Engineer: What is the target, and where does the binder sit?

Analyst: It is a bacterial helix-turn-helix transcriptional regulator, possibly just one domain of it. The site is mostly helical, with aromatic and aliphatic side chains bordered by charged ones.

Engineer: The target sequence is: MAKDAKDAKSVKNNAAQLPQLLAEVEQQFVELWGDMSSWWGVSRTMAEIHGLLYISGEALSAEEIQKRLGISRGNVSMNIRTLVEWGLVRRVRKRGDRREYFQSVTDVWEMFTVLAAQRKRREIDPVLRTLEQCRERLSVEALGQAAEDTKTRQRLERIENLLTFLRLLEQLAEKFITSQRGLQAAVQRLAET

The starting design, a 63-residue minibinder with two helices joined by a loop, is: SEQEEADQAVADESNVRLAAYLFSPTGDDGDERRIRAAAWKDLLDYPAENEPALRRWLARVNQ

Predicted structure:
């Protein structure tokens, strides 16, 4: 009797409180997504905006994002611009409404593909660019006859060896990231170990 | 062909290590840095040991 009444009350309370429950789940999801921002190398605010748009499932205006997250307009504007630029968020217009709305990409693997691509651009591409700059500074075009110095040629050879290898890695990463099924297969195999 | 299948298997194995790195944590916590460093080492070691197969694979898929 008391156990059965407790179970029935719990079920009724959840159903009667559905709007509040949905708001609490949204807040919990957005908080989680923000906590994970270091996994993607993005700001906490950018992750929260993306998480809100994802869990909402609807297009939201910048004003709605401001109100739900309690953040400034400048913060929303700056972060949403980046999210649109990366392809995680799309601009949407609703008929009869002049405001811009924003909607998240919904395919989880597409989202993770974009995040992996940004991770590669942030962490691999700058290494290649720096090494290419070092090579240029030791080139015949930069140094003329001084490029024939033995120490200069030795350092250039070591830089070129690194570039040859890291360009292989960069090409492998590019093919992997642009292969929609490759990401899923690799993650699945990784989970099996 | 047998060579193409073998090269594909090497590329698939390299992709597992690449996925492990690309989805490793980026934070400064000691545990996070250890996970990332291990994934980075694996990402470098496997292609270094299998470079000819990976270069053949790349040449083939770029056609």
């Amino acid at each position: 009797m008391a156990k059965d009444a407790k179970d029935a009350k719990s079920v009724k309370n959840n159903a009667a409180q559905l709007p509040q429950l949905l708001a609490e789940v949204e807040q919990q999801f957005v908080e989680l997504w923000g906590d994970m921002s270091s996994w993607w190398g993005v700001s906490r605010t950018m992750a929260e905006i993306h998480g809100l748009l994802y869990i909402s499932g609807e297009a939201l205006s910048a004003e709605e994002i401001q109100k739900r997250l309690g953040i400034s307009r400048g913060n929303v504007s700056m972060n949403i611009r980046t999210l649109v630029e990366w392809g995680l968020v799309r601009r949407v217009r609703k008929r009869g409404d002049r405001r811009e709305y924003f909607q998240s990409v919904t395919d989880v693997w597409e989202m993770f593909t974009v995040l992996a691509a940004q991770r590669k651009r942030r962490e691999i591409d700058p290494v290649l660019r720096t090494l290419e700059q070092c090579r240029e500074r030791l080139s015949v075009e930069a140094l003329g006859q001084a490029a024939e110095d033995t120490k200069t040629r030795q350092r250039l050879e070591r830089i070129e060896n690194l570039l040859t290898f890291l360009r292989l890695l960069e090409q492998l990463a590019e093919k992997f990231i642009t292969s929609q099924r490759g990401l899923q297969a690799a993650v699945q195999r990784l989970a099996e170990t | 062909s047998e060579q193409e299948e073998a090269d594909q298997a090497v590329a698939d194995e390299s992709n597992v290590r690449l996925a492990a790195y690309l989805f490793s944590p980026t934070g400064d916590d000691g545990d996070e840095r250890r996970i990332r460093a291990a994934a980075w080492k694996d990402l470098l070691d496997y292609p270094a040991e299998n470079e000819p197969a990976l270069r053949r694979w790349l040449a083939r898929v770029n056609q």

Analyst: Every structure here, and every gain, loss or tie, is computed rather than measured.

Engineer: Start with a claim: the D42S variant and the starting design are predicted to bind about equally. True or false?

Analyst: False; the variant is predicted to bind far worse and has no reliable pose. The binder's Asp42, in helix 2, has no steady hold on the target, so contacts don't explain the loss.

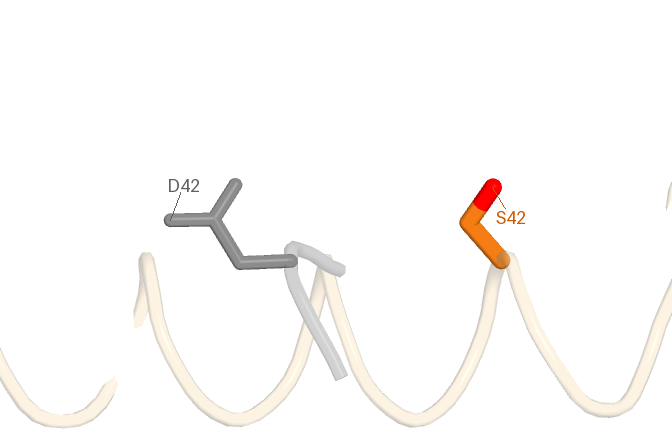
D42S overlaid on the earlier pose, with the old side chain gray and the new one orange; target residues, blue in these close-ups, are too distant to appear. These views use one predicted model apiece and draw its polar contacts as dashes; the discussion ignores those that don't recur across predictions.

Engineer: Is P25F, in the binder's loop, deleterious to predicted binding?

Analyst: Yes, deleterious. Proline and phenylalanine both rest against the target's Trp39. The larger ring finds no new partner, and the loop may miss proline's rigidity.

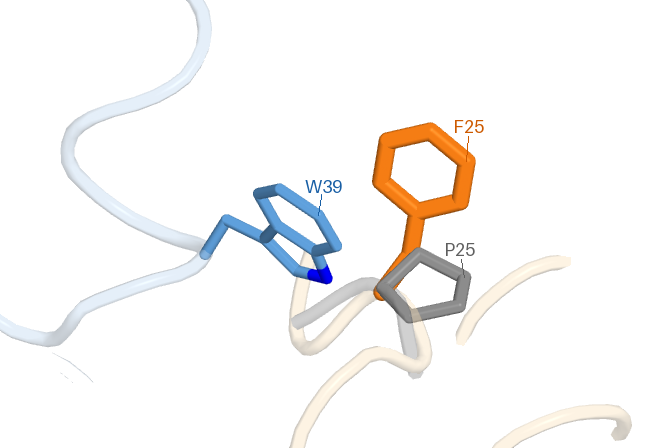
P25F beside the target's Trp39.

Engineer: Does R36W, in helix 2, leave predicted binding better or worse?

Analyst: Far worse, with no dependable placement. The binder's Arg36 only grazes the target's Arg119. Removing a like charge might seem helpful, but perhaps the bulky indole doesn't fit; the contacts leave the cause open.

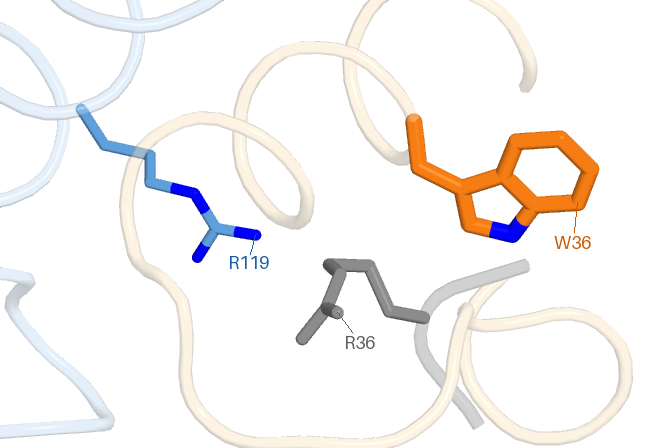
R36W overlaid on the earlier pose, near the target's Arg119.

Engineer: D12L, in helix 1, leaves predicted binding about unchanged. True or false?

Analyst: False; it comes out far worse, and the pose is uncertain. The binder's Asp12 hardly reaches the target's Arg189, though its negative charge may suit that neighborhood in a way leucine cannot.

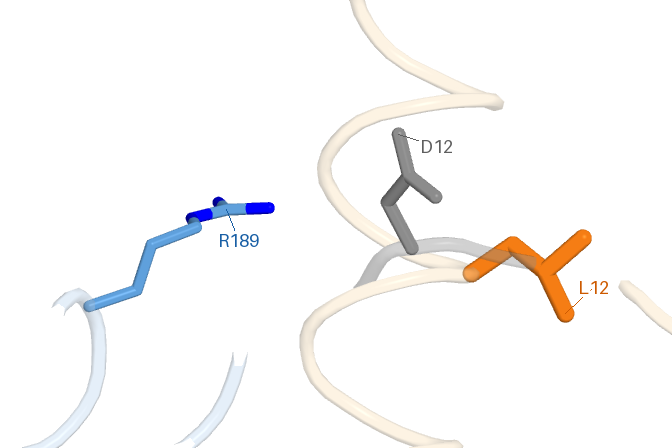
D12L overlaid on the earlier pose, near the target's Arg189.

Engineer: Are E13P and A48M together deleterious?

Analyst: Yes, severely in the prediction, which yields no trustworthy complex. The binder's Glu13, in helix 1, forms a salt bridge with the target's Arg189, while Ala48, in helix 2, touches the target's Phe165. Proline removes the charge and may bend the helix, and methionine may crowd the ring, but their effects can't be separated.

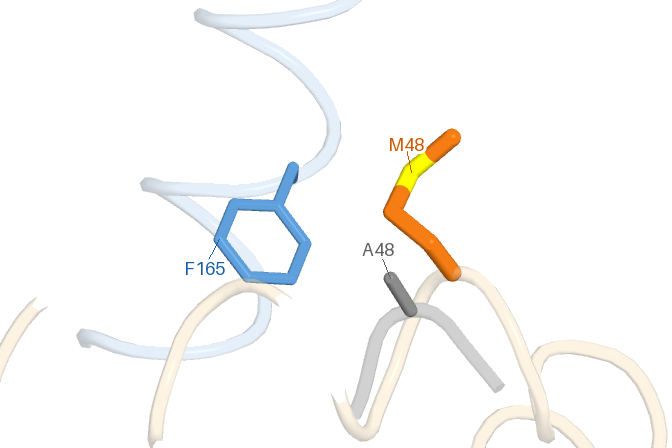
A48M beside the target's Phe165.

Engineer: Tell me whether Y21W, in helix 1, makes modelled binding better or worse.

Analyst: Much worse, without a settled pose. The binder's Tyr21 hydrogen-bonds to the target's Glu123 and has a backbone hydrogen bond with Arg119. Tryptophan is larger and lacks the hydroxyl, which may upset this polar arrangement.

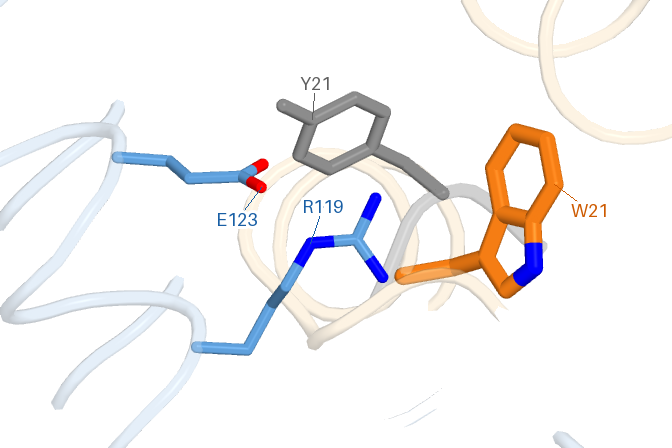
Y21W overlaid on the earlier pose, with the target's Arg119 and Glu123.

Engineer: The V16A variant should bind about as well as the start. True or false?

Analyst: False; predicted binding falls sharply, and the binder can't be placed with confidence. Its Val16, in helix 1, nestles against the target's Ala186, Arg189 and Leu190. Alanine probably leaves that space underfilled.

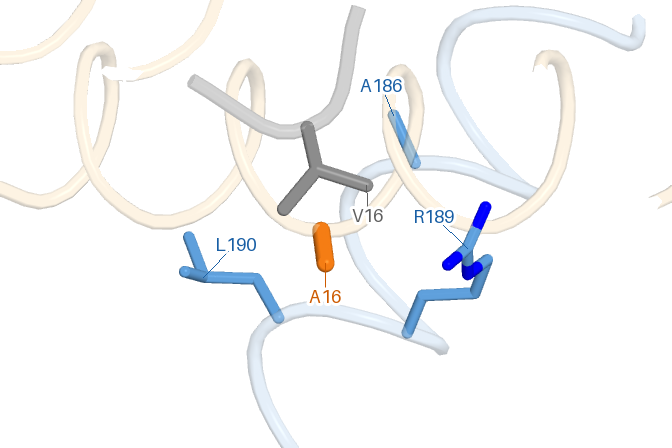
V16A overlaid on the earlier pose, with the target's Ala186, Arg189 and Leu190.

Engineer: Does combining N15F in helix 1 with T26A in the loop harm predicted binding?

Analyst: No, it helps, and this becomes the working design. Phe15 meets the target's Phe176 as Asn15 does, but an aromatic ring plausibly suits that partner better. Thr26 hydrogen-bonds to the backbone of the target's Ser38 and touches Trp39 and Arg119; Ala26 instead pairs backbones with Trp39.

Elsewhere, the binder's Leu18 reaches the target's Leu172, and its Phe23 gains contact with Ala116 and a backbone hydrogen bond to Trp39. The binder's Tyr21 loses its backbone bond to Arg119, and its Leu22 leaves Ile177. This variant alone can't credit either mutation.

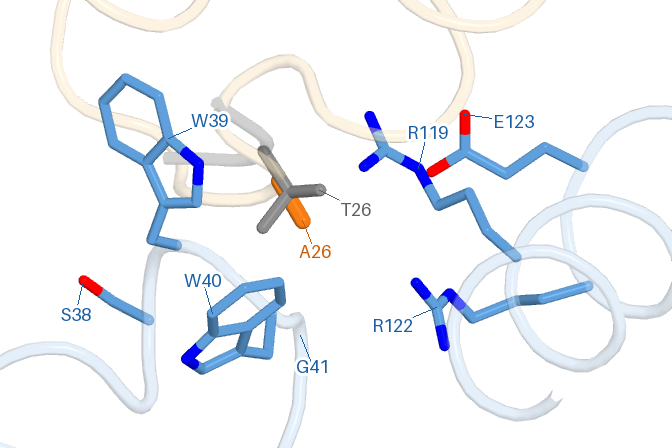
T26A with nearby target residues, including Ser38, Trp39 and Arg119.

Engineer: Is L18I, in helix 1, expected to bind better or worse than the working design?

Analyst: Neither; predicted binding is about equal, so Leu18 stays. Both side chains lie against the target's Leu172 and Ala173, and isoleucine also touches Phe176. This nonpolar patch seems to accept either shape.

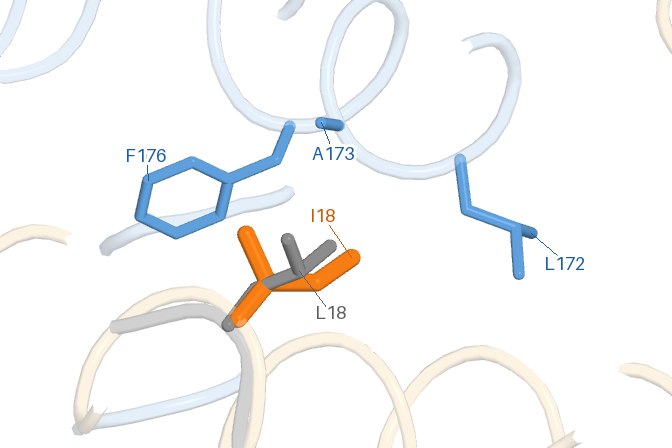
L18I with the target's Leu172, Ala173 and Phe176.

Engineer: Claim: D42S, now made in the working design, leaves predicted binding about equal. True or false?

Analyst: False; it is again far worse, with no credible pose. The binder's Asp42 still lacks a steady target partner. It might support the binder's own fold or charge balance, but that is conjecture.

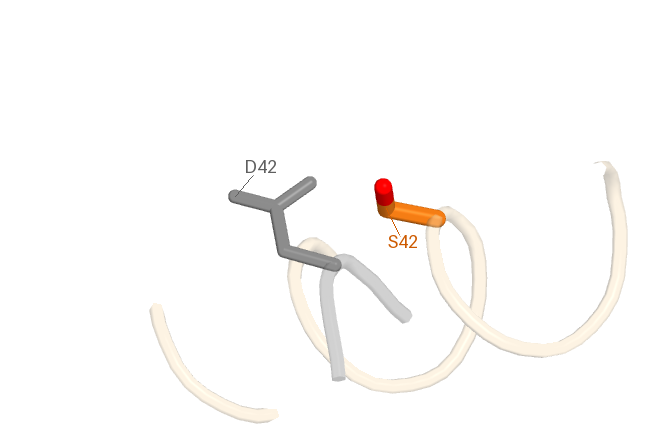
D42S overlaid on the working design's pose, with no target residue near enough to draw.

Engineer: Is P47I, in helix 2, deleterious?

Analyst: No, it is predicted to be advantageous and joins the working design. Proline touches the target's Phe165 and Leu169; isoleucine keeps those and adds Leu168 and Leu172. The binder's Trp40 also reaches Leu169, and its Leu58 reaches Lys175. Isoleucine likely fills this greasy surface better, and replacing proline may steady the helix.

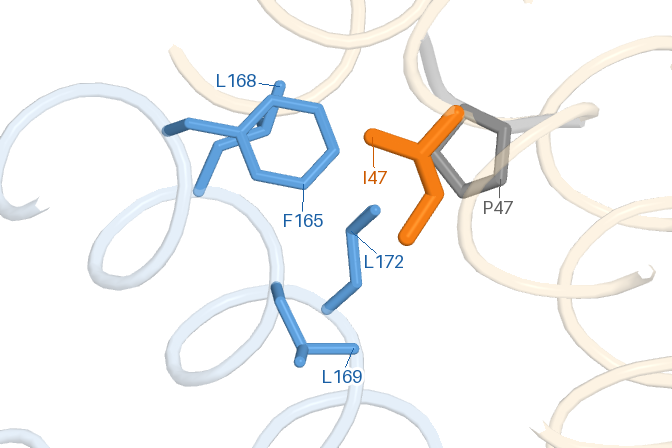
P47I with the target's Phe165, Leu168, Leu169 and Leu172.

Engineer: And S14V, in helix 1: better or worse?

Analyst: Better in the prediction, so it is carried forward. The binder's Ser14 only brushes the target's Leu172, whereas valine sits against it. Trading a hydroxyl for nonpolar bulk probably suits a leucine neighbor.

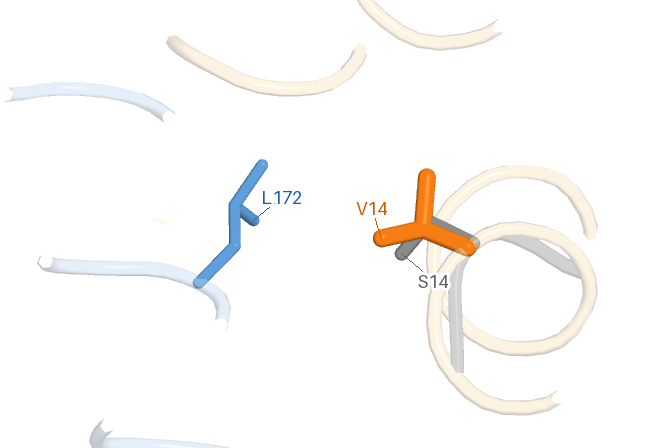
S14V beside the target's Leu172.

Engineer: Reverting the loop with A26T gives about equal predicted binding. True or false?

Analyst: True, so Ala26 stays. Threonine trades alanine's backbone bond with the target's Trp39 for bonds to Ser38, and touches Gly41 and Arg119. The binder's Glu32 gains a hydrogen bond to Ser38, while its Phe23 and Gly27 lose backbone bonds to Trp39 and Ser38, respectively. The arrangements seem interchangeable, which suggests that N15F drives the earlier paired gain.

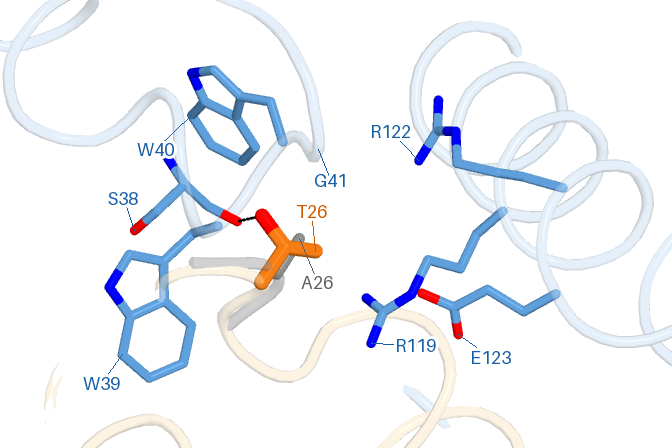
A26T with nearby target residues, including Ser38, Trp39, Gly41 and Arg119.

Engineer: Is the pair L22R and N62Y deleterious to predicted binding?

Analyst: Yes, strongly, and no convincing pose emerges. The binder's Leu22, in helix 1, lies among the target's Ala116, Arg119, Lys120 and Phe176, with a backbone hydrogen bond to Arg119. Arginine would put positive charge beside positive residues. At the end of helix 2, tyrosine may disturb Asn62's hydrogen bond to the target's Lys175. Either could be responsible.

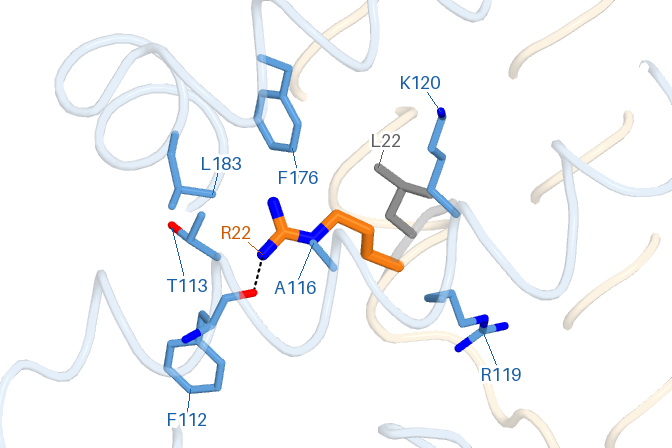
L22R among target residues including Ala116, Arg119, Lys120 and Phe176.

Engineer: Does I47Y, in helix 2, leave modelled binding better or worse?

Analyst: Far worse. Tyrosine keeps isoleucine's target partners, Phe165, Leu168, Leu169 and Leu172, and adds a hydrogen bond to Phe165's backbone. But the binder's Val14 loses Leu172, and its Arg55 loses a hydrogen bond to the backbone of the target's Thr164. The larger ring may displace neighboring contacts.

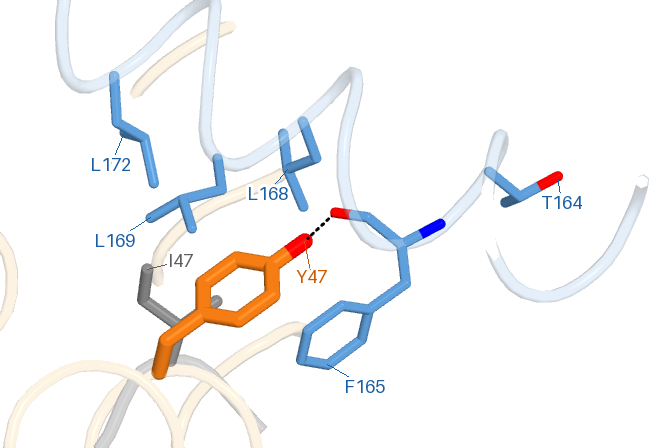
I47Y with the target's Thr164, Phe165, Leu168, Leu169 and Leu172.

Engineer: F15L with L22W, both in helix 1, should bind about as well as the working design. True or false?

Analyst: False; the pair is predicted to bind far worse. In the working design, Phe15 spans the target's Lys175, Phe176 and Gly182; leucine keeps only Phe176. Trp22 retains most of Leu22's contacts but exchanges the target's Lys120 for Ala173 and Ile177.

The binder's Val16 gains Leu190 and its Tyr21 regains the backbone bond to Arg119, but its Leu18, Phe23 and Leu58 lose Leu172, Ala116 and Lys175, respectively. Lost coverage at 15, crowding at 22, or both may be to blame.

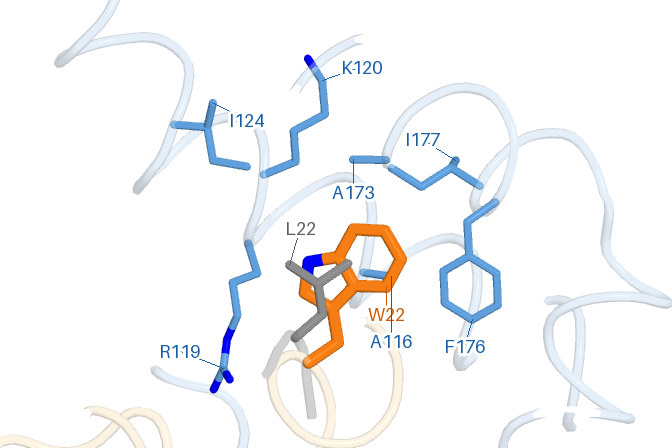
L22W among target residues including Ala116, Arg119, Lys120, Ala173, Phe176 and Ile177.

Engineer: Which design is best overall?

Analyst: The one carrying S14V, N15F, T26A and P47I. It is predicted to bind far better than the start, with a confidently modelled interface.

Its sequence is: SEQEEADQAVADEVFVRLAAYLFSPAGDDGDERRIRAAAWKDLLDYIAENEPALRRWLARVNQ

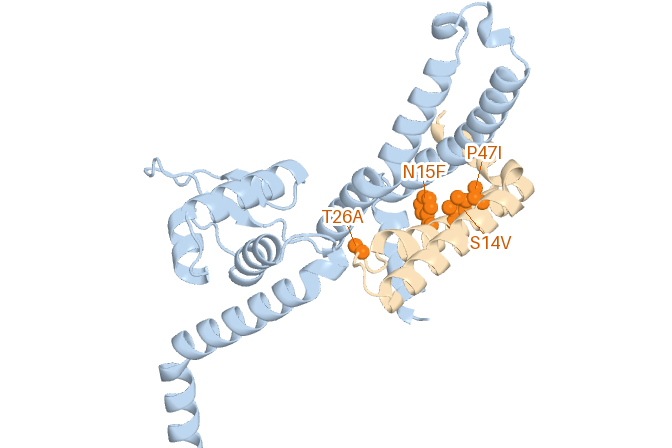
The final complex, with the target pale blue, the binder pale orange and side chains that differ from the start as orange spheres.

Engineer: So what does this target want from a binder?

Analyst: The predictions favor well-fitted nonpolar coverage of the target's Phe165, Leu168, Leu169, Leu172 and Phe176. On the binder, that means valine at 14, isoleucine at 47, leucine or isoleucine at 18, and probably phenylalanine at 15. The binder's Val16 covers the target's Ala186 and Arg189, while its Leu22 and Phe23 gather around Ala116.

Around that core, they favor keeping the binder's Asp12 and Glu13 near the target's Arg189, along with Tyr21 and a loop with Pro25 against the target's Trp39. Binder position 26 accepts alanine or threonine.

They disfavor large aromatics at binder positions 25, 36 and 47, tryptophan at 21 and shrinking Val16. Arginine or tryptophan at 22 and proline at 13 are suspect, though seen only in pairs. Even the binder's Asp42, with no steady target contact, is best left in place.